The starting design is a nanobody modelled against a helix-turn-helix domain-containing protein from Escherichia coli.

Target sequence: MVIPVKYTEKRVELILNALKEGYSLREIAEMPSIGISRQTINDWRHRYPEFNDAITWIQTTNAIDHWETALEQTEKAIRAAHLDGDTKLECAMLMKAAEINIRLGELKLKLRKPGWLENDE

Starting design: EVQLVESGGGLVQAGGSLRLFCAASGFTFSKYAMAWLRQAPGKRREWVALILTSGATVYAKSVKDRFTISRDNAKNTVSLQMNSLKPEDTAIYFCAKIEYQGDIFDFSWGQGTQVTVSS

Here is the predicted structure of the unmutated complex.
Amino acid sequence: MVIPVKYTEKRVELILNALKEGYSLREIAEMPSIGISRQTINDWRHRYPEFNDAITWIQTTNAIDHWETALEQTEKAIRAAHLDGDTKLECAMLMKAAEINIRLGELKLKLRKPGWLENDE
Amino acid sequence: EVQLVESGGGLVQAGGSLRLFCAASGFTFSKYAMAWLRQAPGKRREWVALILTSGATVYAKSVKDRFTISRDNAKNTVSLQMNSLKPEDTAIYFCAKIEYQGDIFDFSWGQGTQVTVSS
């Protein structure tokens, strides 16, 4: 008789820490060191709300960090293009910054705590 | 009313250690995930460690293997053991209660405790 993979603290830790390091759930399911299939992870997300919530939180905060870094770099590029008189590049980077701000707005709605982002402009 | 009181901060040399404590009251402590967050000068608040009700722990890459979060449900406390401290760990550290409602996370946190790591 095949024994199902048990939902344990240690296995949860392995998955969530790998997710925080930037691995996707697909990549995590392929790691021999974790040894937990994509289907098992999906089953656990349905059965264990706290596990699902932790995944969602880590993915949301990772995405915010990613896009905030991209925005900082884009803002630097806007300033450099402006000082160089490169109007074409300046306009392109302004459009990119607007796109990034839309994505950030959507992600930040999930967090809804002003203090989480209190140094935001 | 939810109250979270952080303590244990201070000035420490690079390579040193500190242990932070958080005393929690006003809610059923064992029912909620808890976290440590930090905010360096001029930086956004970031989370550094998470502990689930099951005891499972998650760490930011920058602190993994150096920091250890733990909880004591009998004493309603969360601790953060910080080893091999670096100047970039300088921040105000906050203990946070995490609550998920629908698709939105709600946070409660305390006043914070200052950690300063000199080079």
């Amino acid at each position: 008789m095949v024994i199902p993979v048990k939902y344990t603290e240690k296995r949860v830790e392995l998955i969530l820490n790998a997710l925080k390091e930037g691995y996707s759930l697909r990549e995590i399911a392929e790691m021999p060191s974790i040894g937990i299939s994509r289907q098992t992870i999906n089953d656990w997300r349905h059965r264990y709300p706290e596990f699902n919530d932790a995944i969602t939180w880590i993915q949301t905060t990772n995405a915010i960090d990613h896009w905030e870094t991209a925005l900082e770099q884009t803002e630097k590029a806007i300033r450099a293009a402006h000082l160089d008189g490169d109007t074409k590049l300046e306009c392109a980077m302004l459009m990119k910054a607007a796109e990034i701000n839309i994505r950030l707005g959507e992600l930040k709605l999930k967090l809804r705590k002003p203090g989480w982002l209190e140094n935001d402009e | 009313e939810v109250q979270l009181v952080e303590s244990g901060g201070g000035l420490v040399q690079a390579g040193g250690s500190l242990r932070l404590f958080c005393a929690a009251s006003g809610f059923t402590f064992s029912k909620y995930a808890m976290a440590w967050l930090r905010q360096a000068p001029g930086k956004r608040r970031e989370w550094v460690a998470l502990i689930l009700t099951s005891g499972a722990t998650v760490y930011a890459k920058s602190v993994k293997d150096r920091f250890t979060i733990s909880r004591d449900n009998a004493k309603n406390t969360v601790s953060l053991q910080m080893n091999s401290l670096k100047p970039e760990d300088t921040a105000i550290y906050f203990c946070a209660k995490i609550e998920y409602q629908g698709d939105i996370f709600d946070f409660s946190w305390g006043q914070g405790t200052q950690v300063t790591v000199s080079s």

Every structure here is computed, and every binding outcome is a prediction rather than a measurement. Residues are numbered sequentially along each chain, not by an antibody scheme.

The binder's CDR2 lies against the target helices carrying Glu13, Asn17 and Glu50. Its CDR3 residues Ile98, Phe105 and Phe107 gather around target Trp57, as does framework Trp47, and CDR3 also reaches the target loop around Leu111. Framework Arg44 and Lys64 form salt bridges with target glutamates. Each trial mutates the template, meaning the best design so far, and is compared with it.

## Trial 1: Ser54→Lys + Phe107→Tyr

The Ser54→Lys + Phe107→Tyr variant is predicted to bind the target better than the starting design. Ser54 only grazes target Glu9 and Glu50, whereas the longer lysine rests against Glu9. Phe107 contacts target Trp57, Leu111, Lys113 and Trp116, but tyrosine merely brushes the first two. Elsewhere, binder Arg44 gains a salt bridge to target Glu72, and binder Phe105 a backbone hydrogen bond to target Arg112. This trial cannot separate the mutations, and both enter the template.

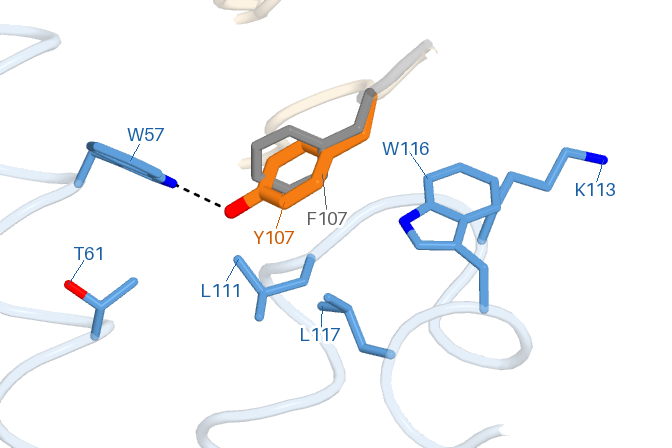
Phe107→Tyr, with the old side chain in gray, the new in orange, and target residues including Trp57, Leu111, Lys113 and Trp116 in blue. Throughout, dashed lines are the polar contacts of just the one model drawn; some don't hold up in repeat predictions, and the text doesn't count them.

## Trial 2: Ala33→Phe

The Ala33→Phe variant's predicted binding far outperforms the template's. Alanine at this CDR1 position hardly reaches target Glu50, while the phenyl ring lies against target Asp53 and Ala54, probably filling vacant space along that helix. Binder Leu52 also gains contact with target Leu16, though binder Leu50 loses target Trp57. Phe33 is carried forward.

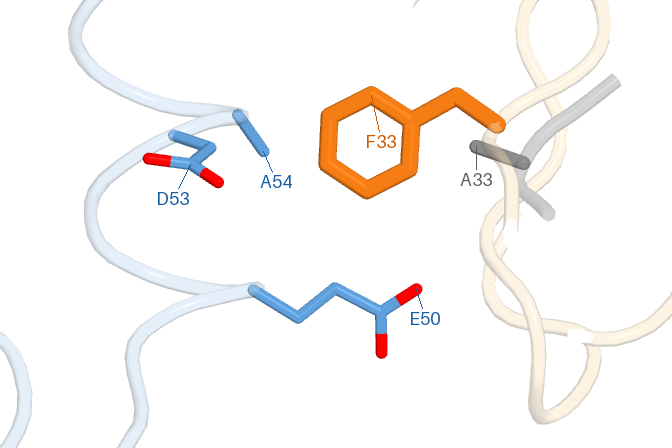
Ala33→Phe beside target Glu50, Asp53 and Ala54.

## Trial 3: Lys54→Ser

For Lys54→Ser, we'd expect binding on par with the template's. In the current template, the lysine only skims target Glu9 and Glu50; with serine, a backbone hydrogen bond forms to Glu50. The neutral reversal suggests that the gain in trial 1 owes more to Tyr107, although Phe33 has since changed the background. The template keeps Lys54.

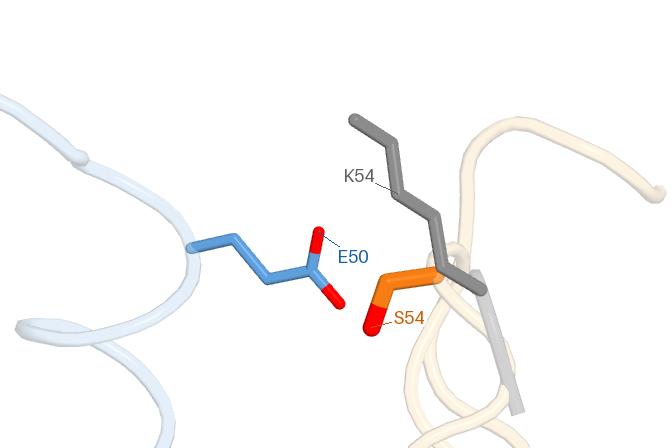
Lys54→Ser beside target Glu50.

## Trial 4: Thr57→Gly + Tyr100→Asp

The binder with Thr57→Gly + Tyr100→Asp is predicted to underperform the template by a wide margin. In CDR2, glycine keeps the backbone hydrogen bonds to target Glu13 and Asn17 but loses threonine's side-chain bond to Glu13. In CDR3, aspartate puts a negative charge beside target Asp53, where tyrosine's ring had rested. The lost bond, the repulsion or both could be responsible. Neither mutation is kept.

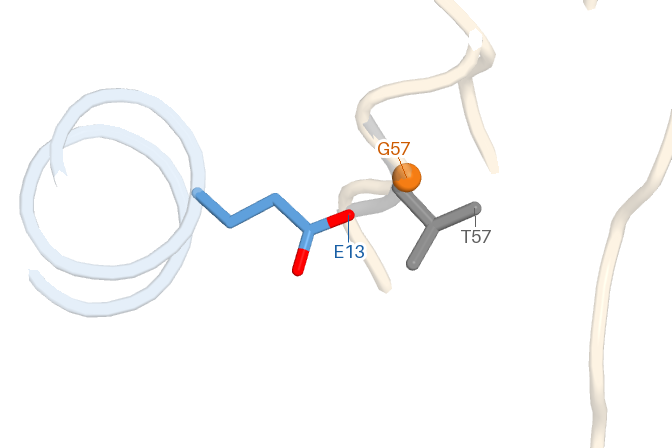
Thr57→Gly beside target Glu13.

## Trial 5: Lys54→Gln + Ile104→Val

With Lys54→Gln + Ile104→Val, the modelled interface binds about as well as the template's. Glutamine, like lysine, makes only glancing contact with target Glu9 and Glu50. In CDR3, the smaller valine keeps isoleucine's contact with target Lys110 but loses Arg112, apparently at little cost. The template stands.

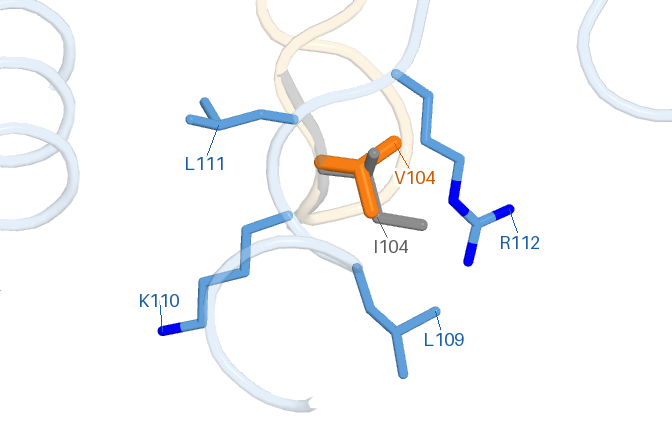
Ile104→Val with target Leu109, Lys110, Leu111 and Arg112.

## Trial 6: Tyr107→Ile

The Tyr107→Ile variant outperforms the template in predicted binding. In the current template, Tyr107 sits against target Trp57 and Leu111. Isoleucine preserves both contacts and adds a hydrogen bond between its backbone and that of target Arg112. Binder Leu50 regains target Trp57, while binder Ile104 loses target Lys110. A compact hydrophobic side chain may let the two backbones pair more closely. Ile107 joins the template.

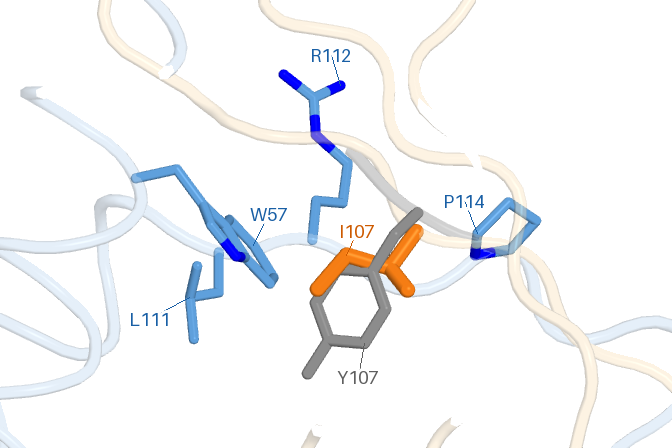
Tyr107→Ile among target Trp57, Leu111, Arg112 and Pro114.

## Trial 7: Phe33→Lys

For Phe33→Lys, we'd expect binding to be far weaker than the template's. Phenylalanine covers target Glu50, Asp53 and Ala54. Lysine might seem suited to those acids, but the variant cannot be placed reliably on the target, so its contacts are unknown. Together with trial 2, this suggests the site favors a broad nonpolar face over a complementary charge. Phe33 stays.

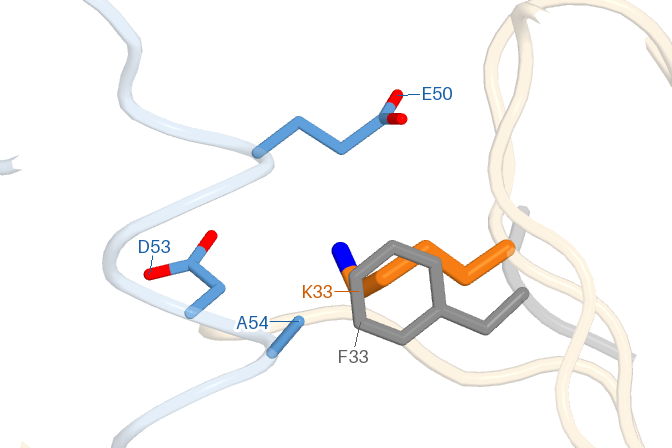
Phe33→Lys with target Glu50, Asp53 and Ala54.

## Trial 8: Leu52→Phe

The binder with Leu52→Phe falls far short of the template in computed binding. This CDR2 leucine sits among target Leu16, Glu50 and Ala54, and phenylalanine adds target Val12 and Phe51. However, binder Phe33 loses target Glu50, binder Leu50 loses target Trp57, and binder Ile107 loses its backbone bond to target Arg112. The larger ring may shift the binder, gaining local contacts at the expense of the wider fit. Leu52 stays.

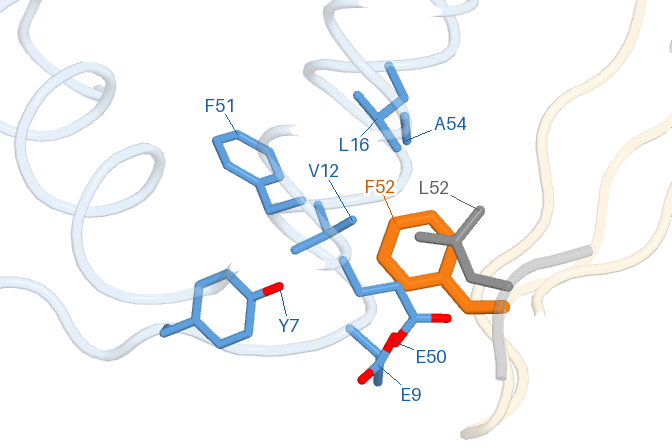
Leu52→Phe among target residues including Val12, Leu16, Glu50, Phe51 and Ala54.

## Trial 9: Asp106→Asn

The Asp106→Asn variant is predicted to bind much as the template does. The CDR3 aspartate forms a salt bridge with target Arg112, whereas neutral asparagine only brushes Arg112 and Pro114. The bridge seems to contribute little, perhaps because water competes for both charges. The template is unchanged.

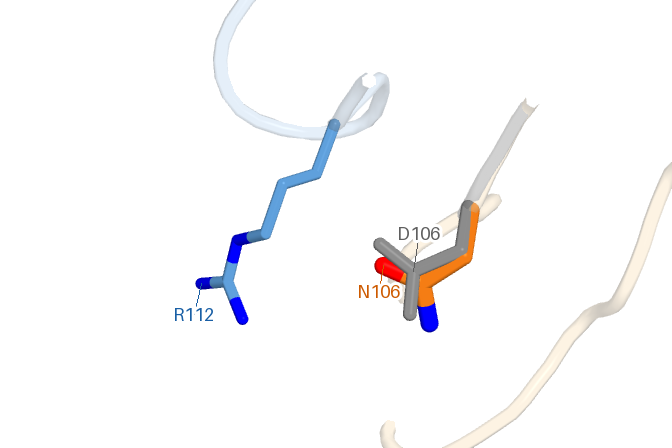
Asp106→Asn beside target Arg112.

## Trial 10: Asp106→Tyr

The Asp106→Tyr variant's predicted binding parallels the template's. Tyrosine gives up the salt bridge and leans against target Arg112 instead. Aromatic rings often pair well with arginine, but since asparagine does equally well with little contact, the position is probably just permissive. Asp106 remains.

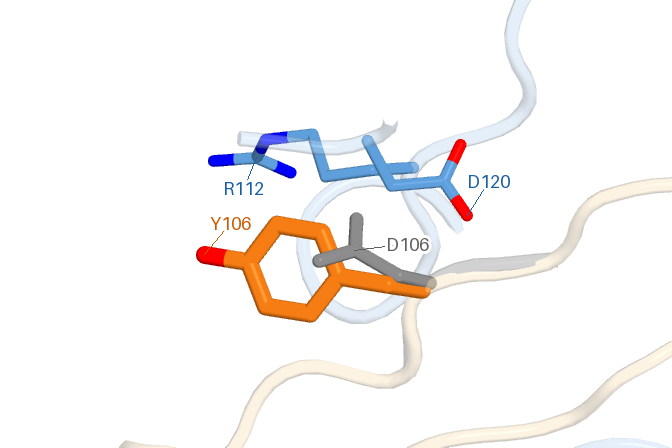
Asp106→Tyr with target Arg112 and Asp120.

## Trial 11: Ser108→Phe

For Ser108→Phe, we'd expect binding level with the template's. This serine at the end of CDR3 scarcely meets target Pro114, and phenylalanine finds no consistent partner on the target. The added bulk apparently falls outside the interface, and the mutation is not kept.

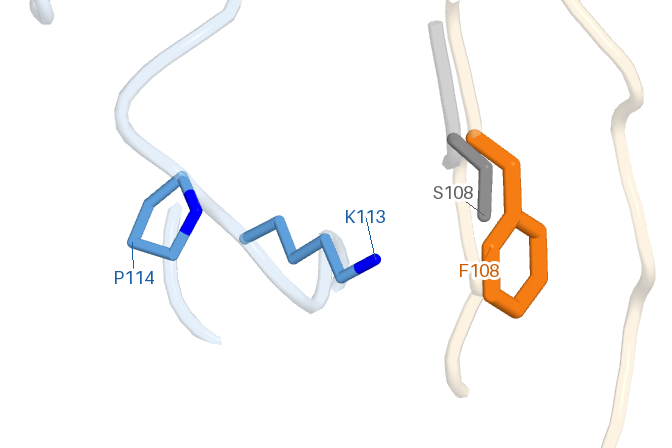
Ser108→Phe with target Lys113 and Pro114.

## Trial 12: Tyr100→Arg

The binder with Tyr100→Arg matches the template in predicted binding. Both side chains lie against target Asp53 and Thr56, and arginine adds a salt bridge to the former and a hydrogen bond to the latter. The cost of desolvating and ordering a flexible, charged side chain may offset those bonds. Tyr100 stays.

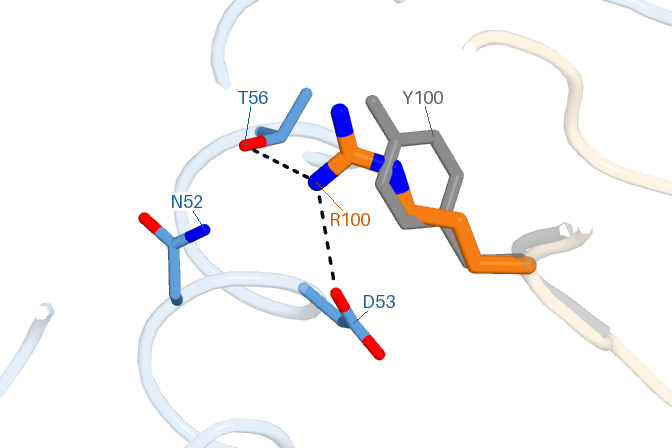
Tyr100→Arg beside target Asn52, Asp53 and Thr56.

## Trial 13: Leu50→Gln + Tyr100→Arg

With Leu50→Gln + Tyr100→Arg, the modelled interface binds about the same as the template's. Arg100 repeats its bonds to target Asp53 and Thr56, while Gln50 in CDR2 replaces nonpolar contact with a hydrogen bond to target Trp57. Binder Arg44 gains salt bridges to target Asp65 and Glu68 and a hydrogen bond to Thr69. Binder Trp47 loses target Lys20 and Ile58, along with its hydrogen bond to Thr61. Gains and losses plausibly cancel, and the template stands.

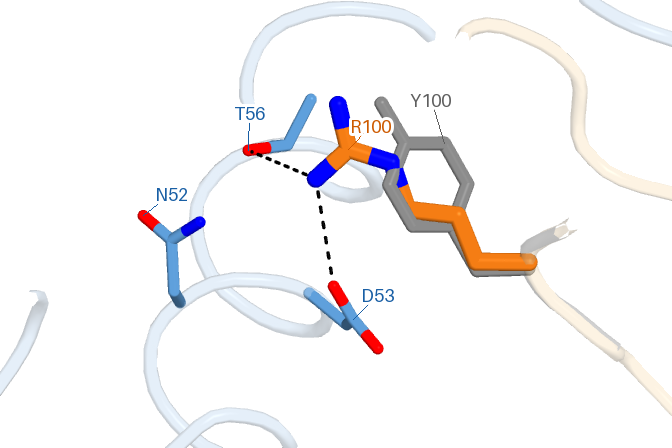
Tyr100→Arg in the double variant, with target Asn52, Asp53 and Thr56.

## Trial 14: Val58→Tyr

The Val58→Tyr variant's predicted binding falls far below the template's. Valine nestles against target Leu16, Asn17 and Lys20, between CDR2 neighbors that make backbone hydrogen bonds to the same helix. The variant yields no trustworthy binding arrangement, so crowding by the much larger tyrosine is only an inference. Val58 stays.

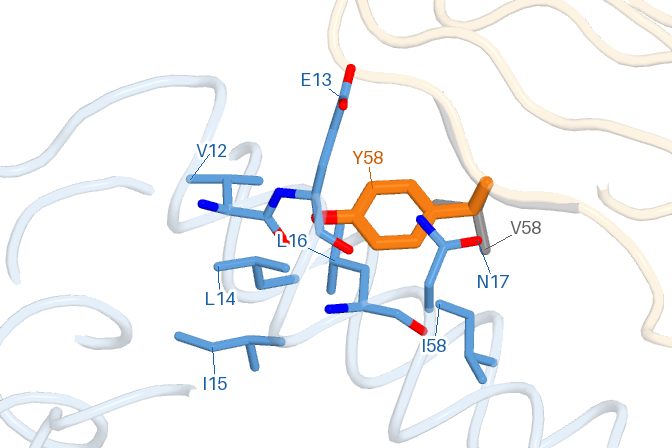
Val58→Tyr laid onto the template's pose, with target residues including Glu13, Leu16, Asn17 and Ile58.

## Trial 15: Ile104→Val

For Ile104→Val alone, we'd expect binding comparable to the template's. Isoleucine now contacts target Arg112, while valine touches target Lys110, Leu111 and Arg112. Binder Ile107 loses its backbone bond to that arginine with no net penalty, so this bond alone may not explain trials 6 and 8. Ile104 remains.

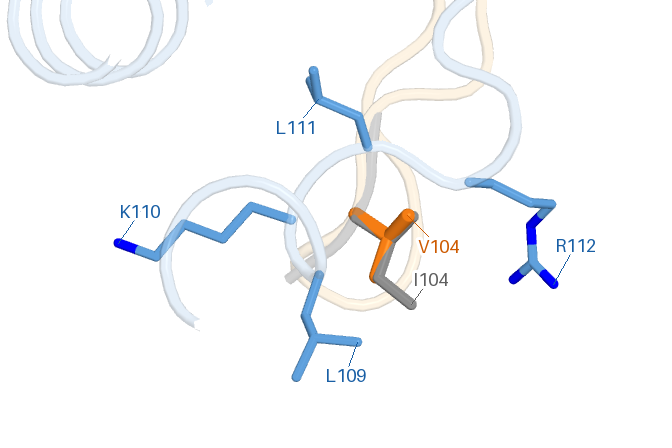
Ile104→Val beside target Leu109, Lys110, Leu111 and Arg112.

## Trial 16: Asp106→Ile

The binder with Asp106→Ile is predicted to match the template. Isoleucine trades the salt bridge with target Arg112 for nonpolar contact with target Pro114. Acidic, amide, aromatic and aliphatic side chains all fare alike here, suggesting that little depends on this one. The mutation is not kept.

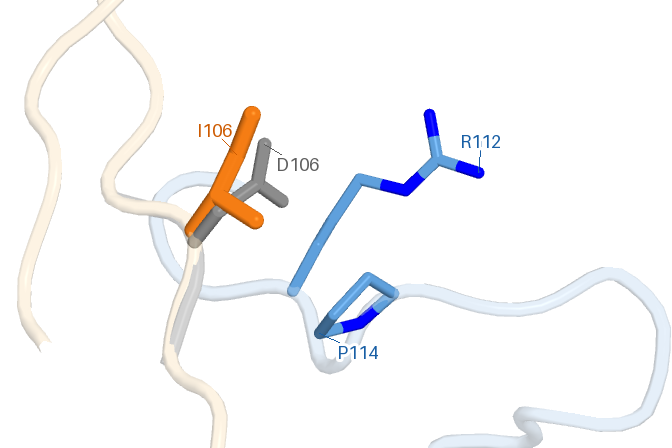
Asp106→Ile with target Arg112 and Pro114.

## The final design

The best design overall is the template from trial 6, which differs from the start by Ala33→Phe + Ser54→Lys + Phe107→Ile. Its interface is modelled with confidence, and its predicted binding is far better than the starting design's.

Final sequence: EVQLVESGGGLVQAGGSLRLFCAASGFTFSKYFMAWLRQAPGKRREWVALILTKGATVYAKSVKDRFTISRDNAKNTVSLQMNSLKPEDTAIYFCAKIEYQGDIFDISWGQGTQVTVSS

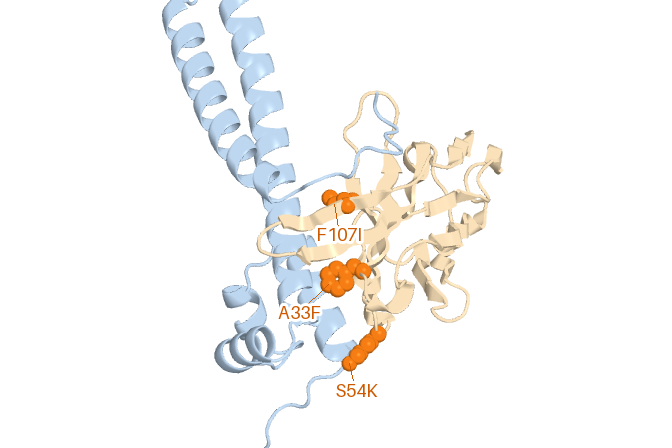
The whole final complex, with the target in pale blue, the binder in pale orange, and side chains that differ from the start as orange spheres.

## What the target wants

The predictions favor nonpolar side chains sized to their sites. Among those tried, phenylalanine does best at binder position 33, over target Glu50, Asp53 and Ala54, and isoleucine at 107, against target Trp57 and Leu111. Binder Leu52 and Val58 suit the surface around target Leu16. Binder Trp47, Ile98 and Phe105 also surround target Trp57 in the model, though no trial varies them. Hydrogen bonds tie CDR2 to target Glu13, Asn17 and Glu50, and the CDR3 backbone to target Lys110 and Arg112.

Binder positions 54, 104, 106 and 108 tolerate the substitutions tried, and 100 accepts tyrosine or arginine, so an extra salt bridge need not improve predicted binding. The predictions disfavor aromatic bulk at 52 or 58, alanine or lysine at 33, and removing the Thr57 side chain while placing an acid at binder position 100, next to target Asp53.